Biochemist: Which surface does this antibody Fv cover on its target, a HEAT repeat-containing protein from Marinilabiliaceae?

Target: MDWQYQLDKLFETVSKEEVVLFISSHPGEIPNMIKIIKQSSEKSAWRAAWIIDLIYRDKPSLIKPYIKELLNILLETPYNGVRRSLLKIIQSEPPSATEDGRLLDKCFRWIVSPTIPTAVRVHAMHYISQLLPSYPELKNEFILCLETALNDENKGIKTKARNLLKQIEQVGVP

Starting Fv: VH: QVQLQQSGAELVRPGTSVKVSCKASGYTFTFNIYEWIKQRPGQGLEWIGVINAYFGKTNYNEKFRVKATLTADKSSSTAYMQLSSLTSDDSAVYFCARNFLEYWGQGTLVTVSA VL: DIVMTQAAPSVPVTPGESVSISCRSSKSLLDSNGYNDLFWFLQRPGQSPQVLIYRASNRISGVPDRFSGSGSGTAFTLRISRVEAEDVGVYYCMQDLKLPYTFGSGTRLEIK

The predicted pose of the binder on its target:
């Protein structure tokens, strides 16, 4: 039976914590989980991405070899659930491992898009903010993006934008 | 290839208990999910329940919740089913299966004689 | 519990011909991932059940392509083309959408 079937059935009979422990004890299966994120239906892809994020939070060394592949999937996925989990992983890694102009462009677009989930937009703000020390030329565009986000109806978005604008003002160009 | 070997046939008296074993061998990178199925002579199949051998978590068909007890020993790759308070209705062939019913044991005949 | 119905208790067939075996469920087997959660098994005389098909149409590795599953929702069909003597036995459908998993009563394939 294929891995997608097995994963889908596990959520019916075991908890996500049990799946995380099983995969963490068999790290050779991690590429199969990543294949599901890339190739499967929205629900299967979203669940697999969530498991990868949970493994990353517990034992990041198991996931770090795959950061580039996860970034490529993040760039192409149409699924917001996958975006949420993968961008959360990506923004937790050092900027030198995750800098990508295509992802940067998507993050600017996501931050100001009301159809994108709050968590993705917040992670996008954090991703760009981490690039500023190495790429100070982004500062002016990011400030404009954050000022637009101050007008957002979502309080979480406004609060994150306000805090980042304050931080940029205090530190200046690194 | 995963292979499942079940314990031998049992002839037992009413009111007693019996424990059937199911030992897995071969490639084991699949999840340790064992399922048990009952088949009475000339009749269809009944799903008894499932055990996750990694954590010992079980789910039972309500019809068997009092009758059957599922356990597993991960270190020996062996699952067990105990049937209690045996009656003639418990006379059947019992199968274990693994990996979401993909691999089946040979069956264990349990005969409860008056 | 979801009731699985196989209306035909037996189906006669001449070797080399094709046959279809039907199965119906009391509830749609379509899961939240868009798959129909249905198995087909063959139990040959004196043997354990053998999985042929999962998710209504996916063959298990090693099952000949003359076995095919189709259907959706509440109605499902197993088709066996070019029937061989080794195909004799009882065919069961089973739903795995919801616990407890439940089997149909079986359809015996008999050589005529």
């Amino acid at each position: 039976m294929d891995w997608q079937y097995q994963l889908d059935k596990l959520f019916e009979t075991v908890s996500k914590e049990e799946v995380v422990l099983f995969i963490s004890s068999h790290p050779g299966e991690i590429p199969n989980m990543i294949k599901i994120i890339k190739q499967s239906s929205e629900k299967s892809a979203w669940r697999a991405a969530w498991i990868i994020d949970l493994i990353y939070r517990d034992k990041p060394s198991l996931i770090k070899p795959y950061i580039k592949e996860l970034l490529n999937i993040l760039l192409e996925t149409p699924y917001n659930g996958v975006r949420r989990s993968l961008l959360k992983i990506i923004q937790s890694e050092p900027p030198s491992a995750t800098e990508d102009g295509r992802l940067l462009d998507k993050c600017f677009r996501w931050i100001v898009s009301p159809t994108i989930p709050t968590a993705v937009r917040v992670h996008a703000m954090h991703y760009i903010s981490q690039l500023l020390p190495s790429y100070p030329e982004l500062k002016n565009e990011f400030i404009l993006c954050l000022e637009t986000a101050l007008n957002d109806e979502n309080k979480g978005i406004k609060t994150k934008a306000r805090n980042l604008l304050k931080q940029i003002e205090q530190v200046g160009v690194p | 290839q995963v292979q499942l070997q079940q314990s031998g046939a049992e002839l037992v008296r009413p009111g007693t208990s019996v424990k059937v074993s199911c030992k897995a061998s071969g490639y084991t990178f699949t999840f340790n999910i064992y399922e048990w199925i009952k088949q009475r002579p000339g009749q269809g199949l009944e799903w008894i329940g499932v055990i996750n051998a990694y954590f010992g978590k079980t789910n039972y068909n309500e019809k068997f919740r009092v009758k059957a007890t599922l356990t597993a020993d991960k270190s020996s790759s062996t699952a067990y089913m105990q049937l209690s308070s045996l009656t003639s209705d418990d006379s059947a062939v019992y199968f274990c299966a693994r990996n979401f019913l993909e691999y089946w044991g040979q069956g264990t005949l349990v005969t409860v004689s008056a | 519990d979801i009731v699985m119905t196989q209306a035909a208790p037996s189906v006669p067939v001449t070797p080399g011909e094709s046959v279809s075996i039907s199965c119906r469920s009391s509830k749609s087997l379509l899961d939240s991932n868009g798959y129909n959660d249905l198995f087909w098994f063959l139990q040959r005389p004196g043997q354990s059940p053998q999985v042929l098909i999962y998710r209504a149409s996916n063959r298990i590795s090693g099952v000949p392509d003359r076995f095919s599953g189709s259907g959706s929702g509440t109605a499902f069909t197993l088709r066996i083309s070019r029937v061989e003597a080794e195909d004799v036995g009882v065919y069961y459908c089973m739903q795995d959408l919801k616990l407890p998993y439940t089997f149909g009563s079986g359809t015996r394939l008999e050589i005529k």

Structural biologist: It covers mainly the helical N-terminal region. Nothing here is measured in a lab: the structures are predicted, and each effect is judged by a computed interface score. Numbering runs sequentially along each chain.

Biochemist: What does heavy-chain N59R do in CDR-H2?

Structural biologist: It scores level with the start and is not kept. The asparagine has no steady contact, and the longer arginine only grazes target Glu12 and Thr13.

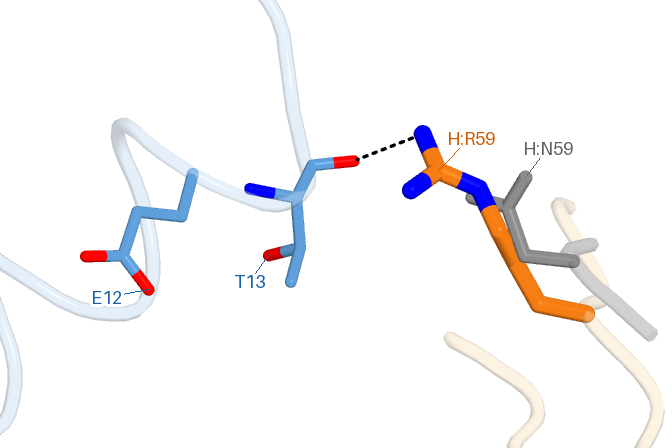
Heavy-chain N59R, with the old side chain gray, the new one orange, and target Glu12 and Thr13 blue. Only one of the repeated predictions is pictured each time, with dashes for its possible hydrogen bonds; the text goes by what most predictions agree on, which may be fewer bonds.

Biochemist: And heavy-chain F100W, in CDR-H3?

Structural biologist: Predicted binding is about unchanged, so phenylalanine stays. Either ring lies against target Tyr5, Gln6, Lys9 and Leu10. A new hydrogen bond from light-chain Tyr101 to target Lys9 brings no evident benefit.

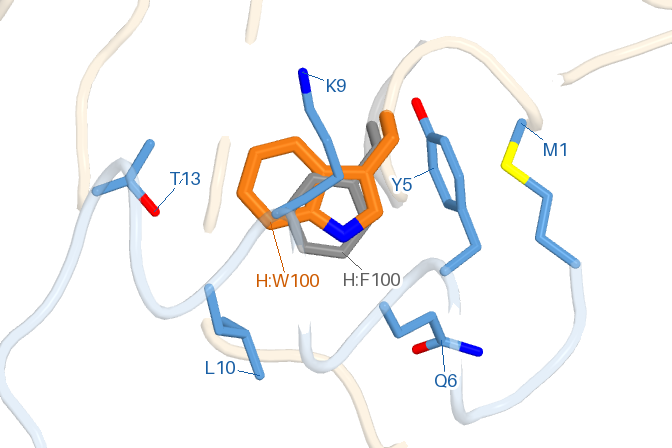
Heavy-chain F100W beside target Tyr5, Gln6, Lys9 and Leu10.

Biochemist: How does heavy-chain N52M fare in CDR-H2?

Structural biologist: It is predicted to strengthen binding and becomes the running best. Its contact shifts from target Val14 to Thr13, while heavy-chain Phe55 reaches target Leu10. A flexible, nonpolar side chain probably suits this partly hydrophobic patch better than an amide.

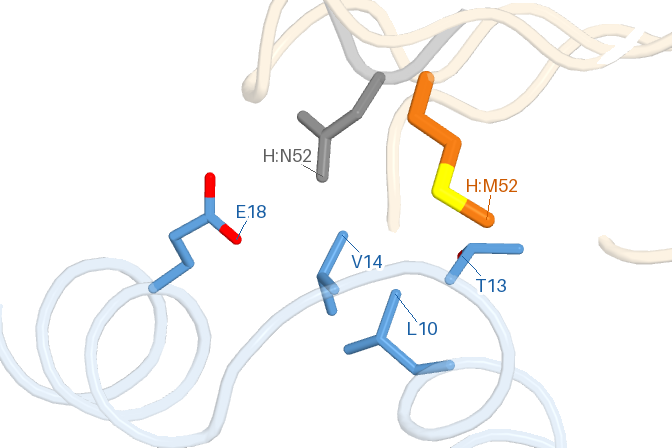
Heavy-chain N52M among target Leu10, Thr13, Val14 and Glu18.

Biochemist: What about light-chain D96Y, in CDR-L3?

Structural biologist: That mutant scores below the running best. Tyrosine rests against target Tyr5 and Lys9 and keeps the backbone hydrogen bond to that lysine, but aspartate's salt bridge to it and hydrogen bond to target Tyr5 are gone. Ring packing apparently cannot replace those polar contacts.

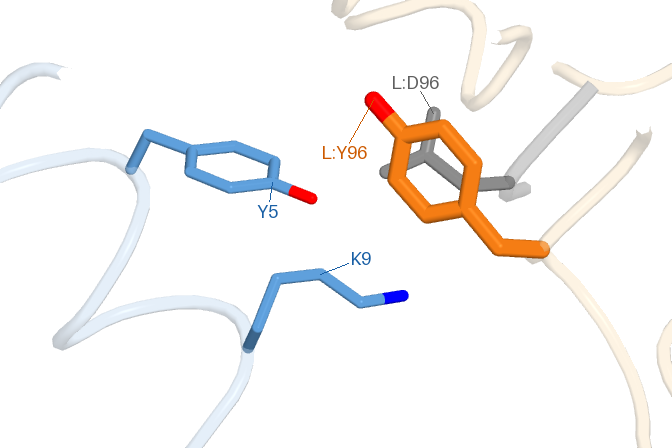
Light-chain D96Y with target Tyr5 and Lys9.

Biochemist: And light-chain I60W, in CDR-L2?

Structural biologist: It is computed to be unfavorable. Both side chains touch target Met1, and light-chain Tyr101 gains a hydrogen bond to target Lys9, so the contacts don't explain the decline.

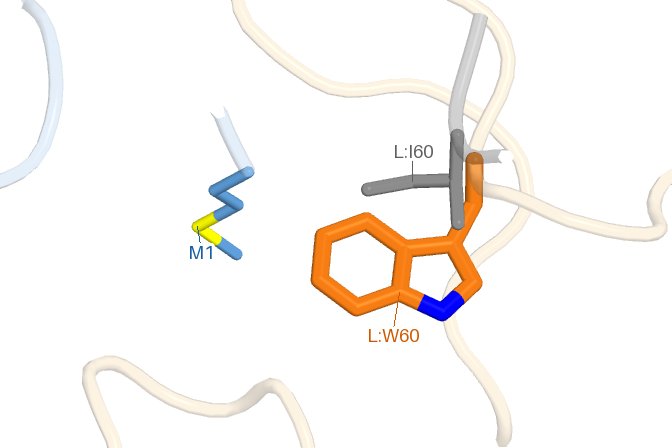
Light-chain I60W next to target Met1.

Biochemist: What happens with heavy-chain F100V?

Structural biologist: It scores above the running best and is carried forward. Valine still meets target Tyr5, Gln6 and Lys9. Heavy-chain Phe29, Phe31 and Ile33 gain contacts with target His26, Leu7 and Leu10, respectively, though CDR-H2 gives up some packing. The compact side chain may let CDR-H1 settle closer.

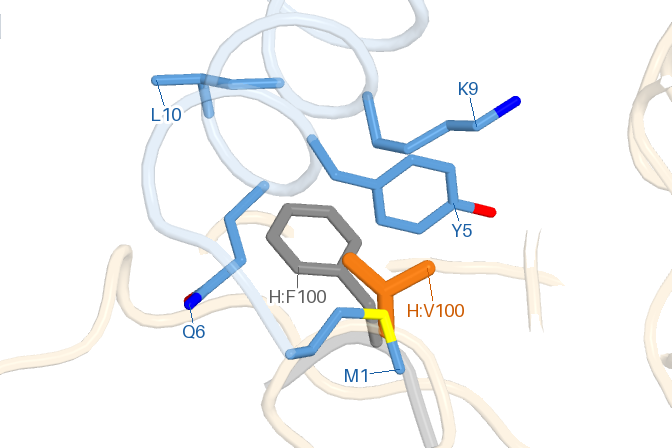
Heavy-chain F100V beside target Tyr5, Gln6 and Lys9.

Biochemist: How about light-chain L99W, in CDR-L3?

Structural biologist: It is predicted to weaken binding greatly. Leucine only brushes target Glu12, whereas tryptophan presses against it and Thr13. Meanwhile heavy-chain Phe29 loses target Phe22, His26 and Glu29, suggesting that bulk here tilts the Fv off that patch.

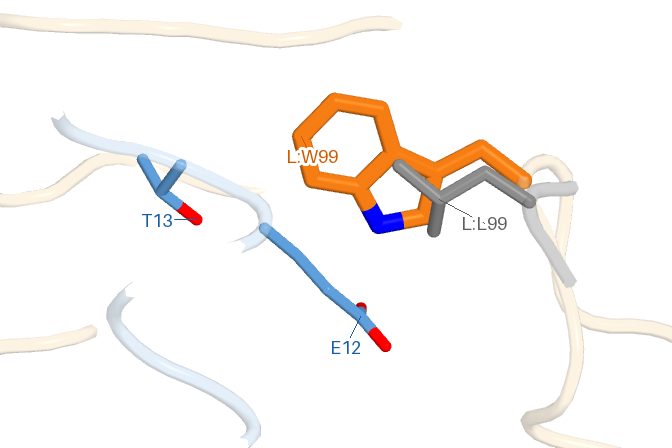
Light-chain L99W with target Glu12 and Thr13.

Biochemist: And heavy-chain V100L?

Structural biologist: That mutant is far inferior by the score, so valine stays. Leucine also meets target Tyr5, Gln6 and Lys9, but heavy-chain Phe31 loses target Leu7, and heavy-chain Met52 trades target Val14 and Phe22 for Thr13. This partly restores the arrangement seen with phenylalanine, so reaching farther than valine may disturb neighboring loops.

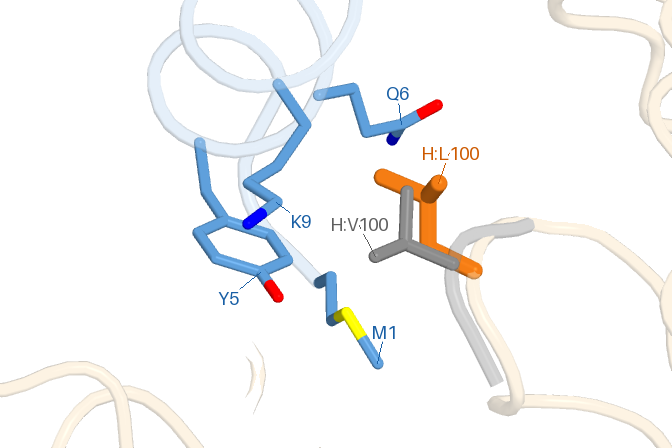
Heavy-chain V100L near target Met1, Tyr5, Gln6 and Lys9.

Biochemist: What does heavy-chain I33L do in CDR-H1?

Structural biologist: The change is computed to be favorable and joins the running best. Leucine keeps the contact with target Leu10 and adds Lys9. Branching farther from the backbone plausibly helps it reach the lysine's hydrocarbon stem.

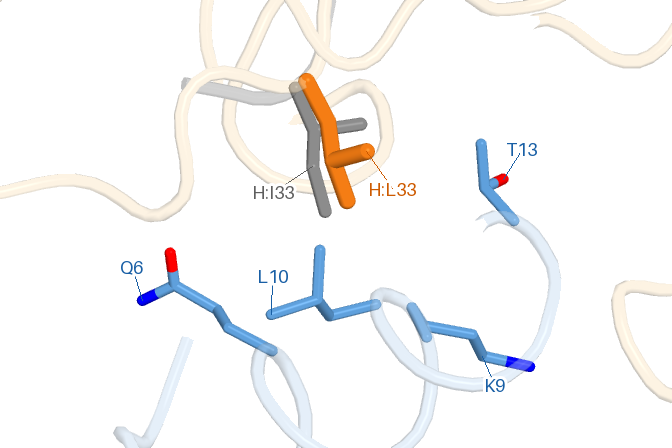
Heavy-chain I33L among target Gln6, Lys9, Leu10 and Thr13.

Biochemist: And heavy-chain F29W, in the same loop?

Structural biologist: Predicted binding weakens. Phenylalanine spans target Trp3, Phe22, His26 and Glu29, while tryptophan retains only Trp3 and Glu29. The larger ring seems to fit this aromatic cluster less well.

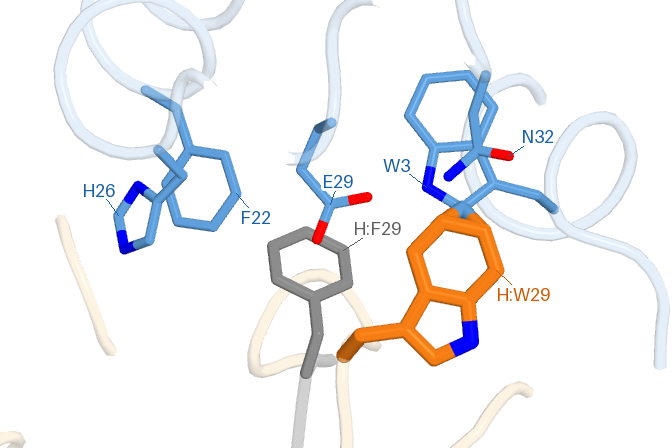
Heavy-chain F29W with target Trp3, Phe22, His26 and Glu29.

Biochemist: How does heavy-chain N59R behave in this background?

Structural biologist: It roughly ties the running best and is left out. The asparagine now hydrogen-bonds to the backbone of target Glu12. Arginine does likewise and adds contact with target Thr13, but light-chain Arg55 loses its salt bridge to target Asp2, perhaps offsetting that gain.

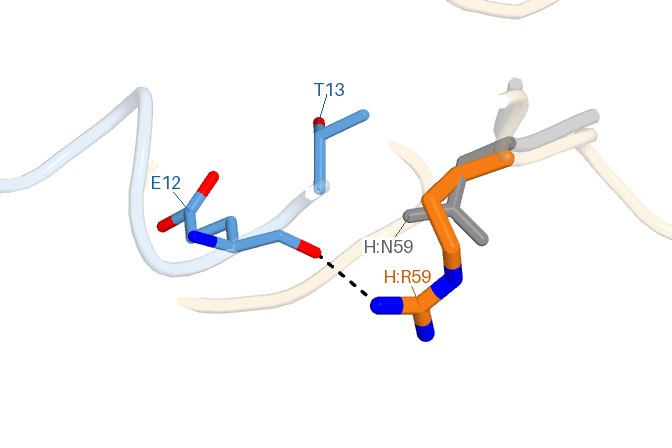
Heavy-chain N59R beside target Glu12 and Thr13.

Biochemist: What about light-chain Y54M, in the framework?

Structural biologist: It is computed to be neutral, so tyrosine remains. Methionine covers target Met1 and Tyr5 as the ring does. Some packing appears elsewhere, while polar links to target Asp2 and Ser44 disappear.

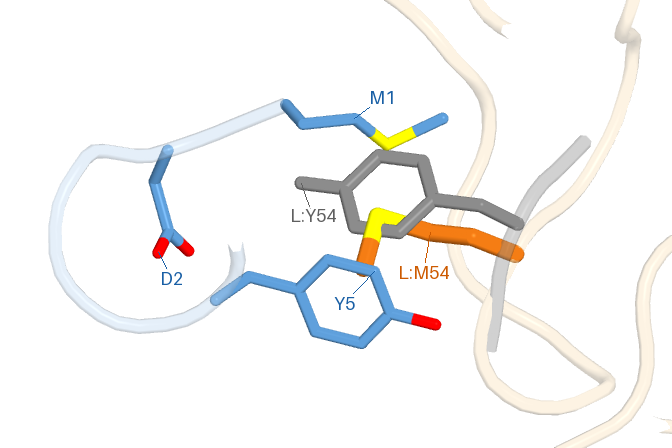
Light-chain Y54M near target Met1, Asp2 and Tyr5.

Biochemist: And light-chain Y54P?

Structural biologist: The score hardly moves, and the running best stands. Proline keeps target Met1 but loses Tyr5, which suggests that the latter contact is dispensable at this position.

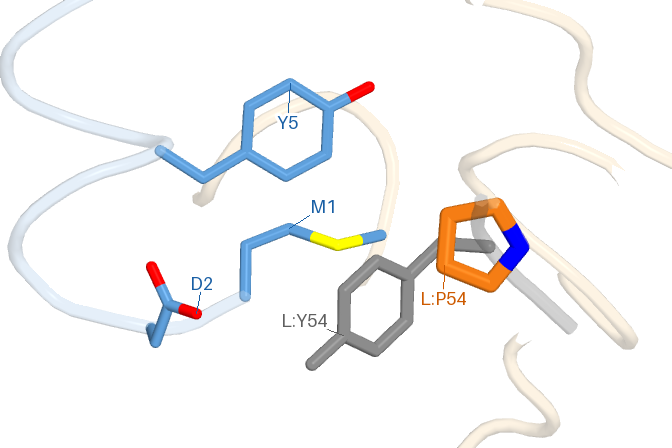
Light-chain Y54P with target Met1, Asp2 and Tyr5.

Biochemist: What comes of heavy-chain N59Q?

Structural biologist: It scores about the same and is not adopted. Glutamine exchanges the hydrogen bond to target Glu12's backbone for packing against Thr13, apparently an even trade.

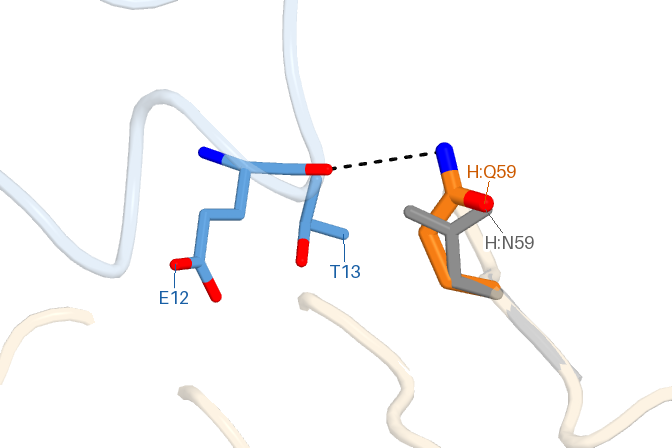
Heavy-chain N59Q next to target Glu12 and Thr13.

Biochemist: How does light-chain D96N fare?

Structural biologist: Predicted binding holds steady, and aspartate stays. Asparagine preserves the hydrogen bonds to target Tyr5 and Lys9, while light-chain Asp37 takes over the salt bridge to that lysine. Set beside the tyrosine mutant, this suggests the charge can move if the hydrogen bonds survive.

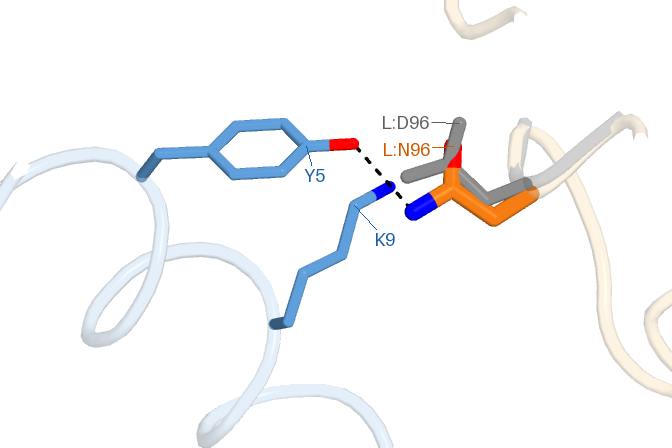
Light-chain D96N beside target Tyr5 and Lys9.

Biochemist: And heavy-chain M52N?

Structural biologist: It scores far below the running best. Methionine by now nestles against target Leu10, Val14 and Phe22. With asparagine restored, the Fv cannot be placed reliably, so its contacts are unknown. Loss of a hydrophobic anchor is a plausible cause.

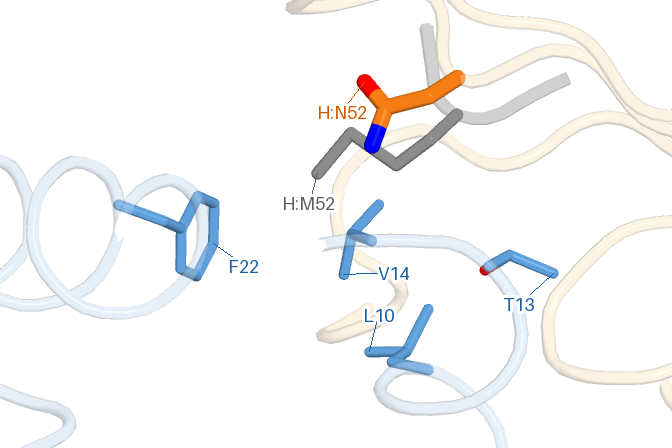
Heavy-chain M52N with target Leu10, Thr13, Val14 and Phe22.

Biochemist: Which design is best overall?

Structural biologist: The one with heavy-chain I33L/N52M/F100V and the original light chain. It scores far above the start, with moderate confidence in its predicted interface.

Its sequence: VH: QVQLQQSGAELVRPGTSVKVSCKASGYTFTFNLYEWIKQRPGQGLEWIGVIMAYFGKTNYNEKFRVKATLTADKSSSTAYMQLSSLTSDDSAVYFCARNVLEYWGQGTLVTVSA VL: DIVMTQAAPSVPVTPGESVSISCRSSKSLLDSNGYNDLFWFLQRPGQSPQVLIYRASNRISGVPDRFSGSGSGTAFTLRISRVEAEDVGVYYCMQDLKLPYTFGSGTRLEIK

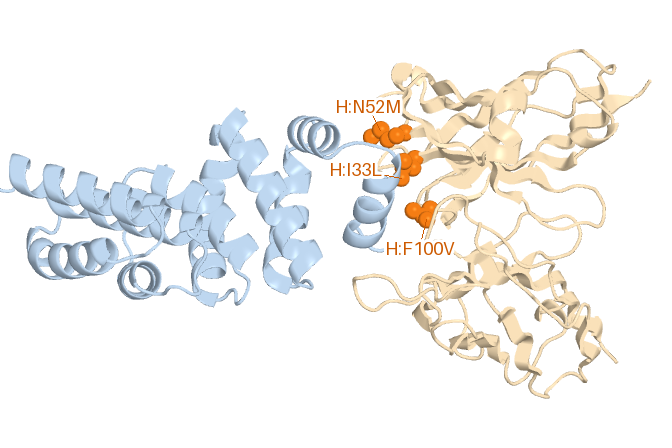
The whole complex, with the target pale blue, the binder pale orange and heavy-chain I33L/N52M/F100V as orange spheres.

Biochemist: So what does this target want from a binder?

Structural biologist: The predictions favor closely fitted nonpolar side chains on its helices: heavy-chain Phe29 and Phe31 around target Trp3 and Phe22, heavy-chain Leu33 and Met52 around target Leu10, and compact heavy-chain Val100 against target Tyr5 and Lys9. They also favor a small hydrogen-bonding residue, aspartate or asparagine, at light-chain 96. Heavy-chain Lys57 and light-chain Arg55 form salt bridges with target Glu18 and Asp2, though no mutant changes either.

Heavy-chain 59 and light-chain 54 tolerate the changes tried. The predictions disfavor tryptophan at heavy-chain 29 or light-chain 60 and 99, tyrosine at light-chain 96, leucine at heavy-chain 100, and asparagine at heavy-chain 52.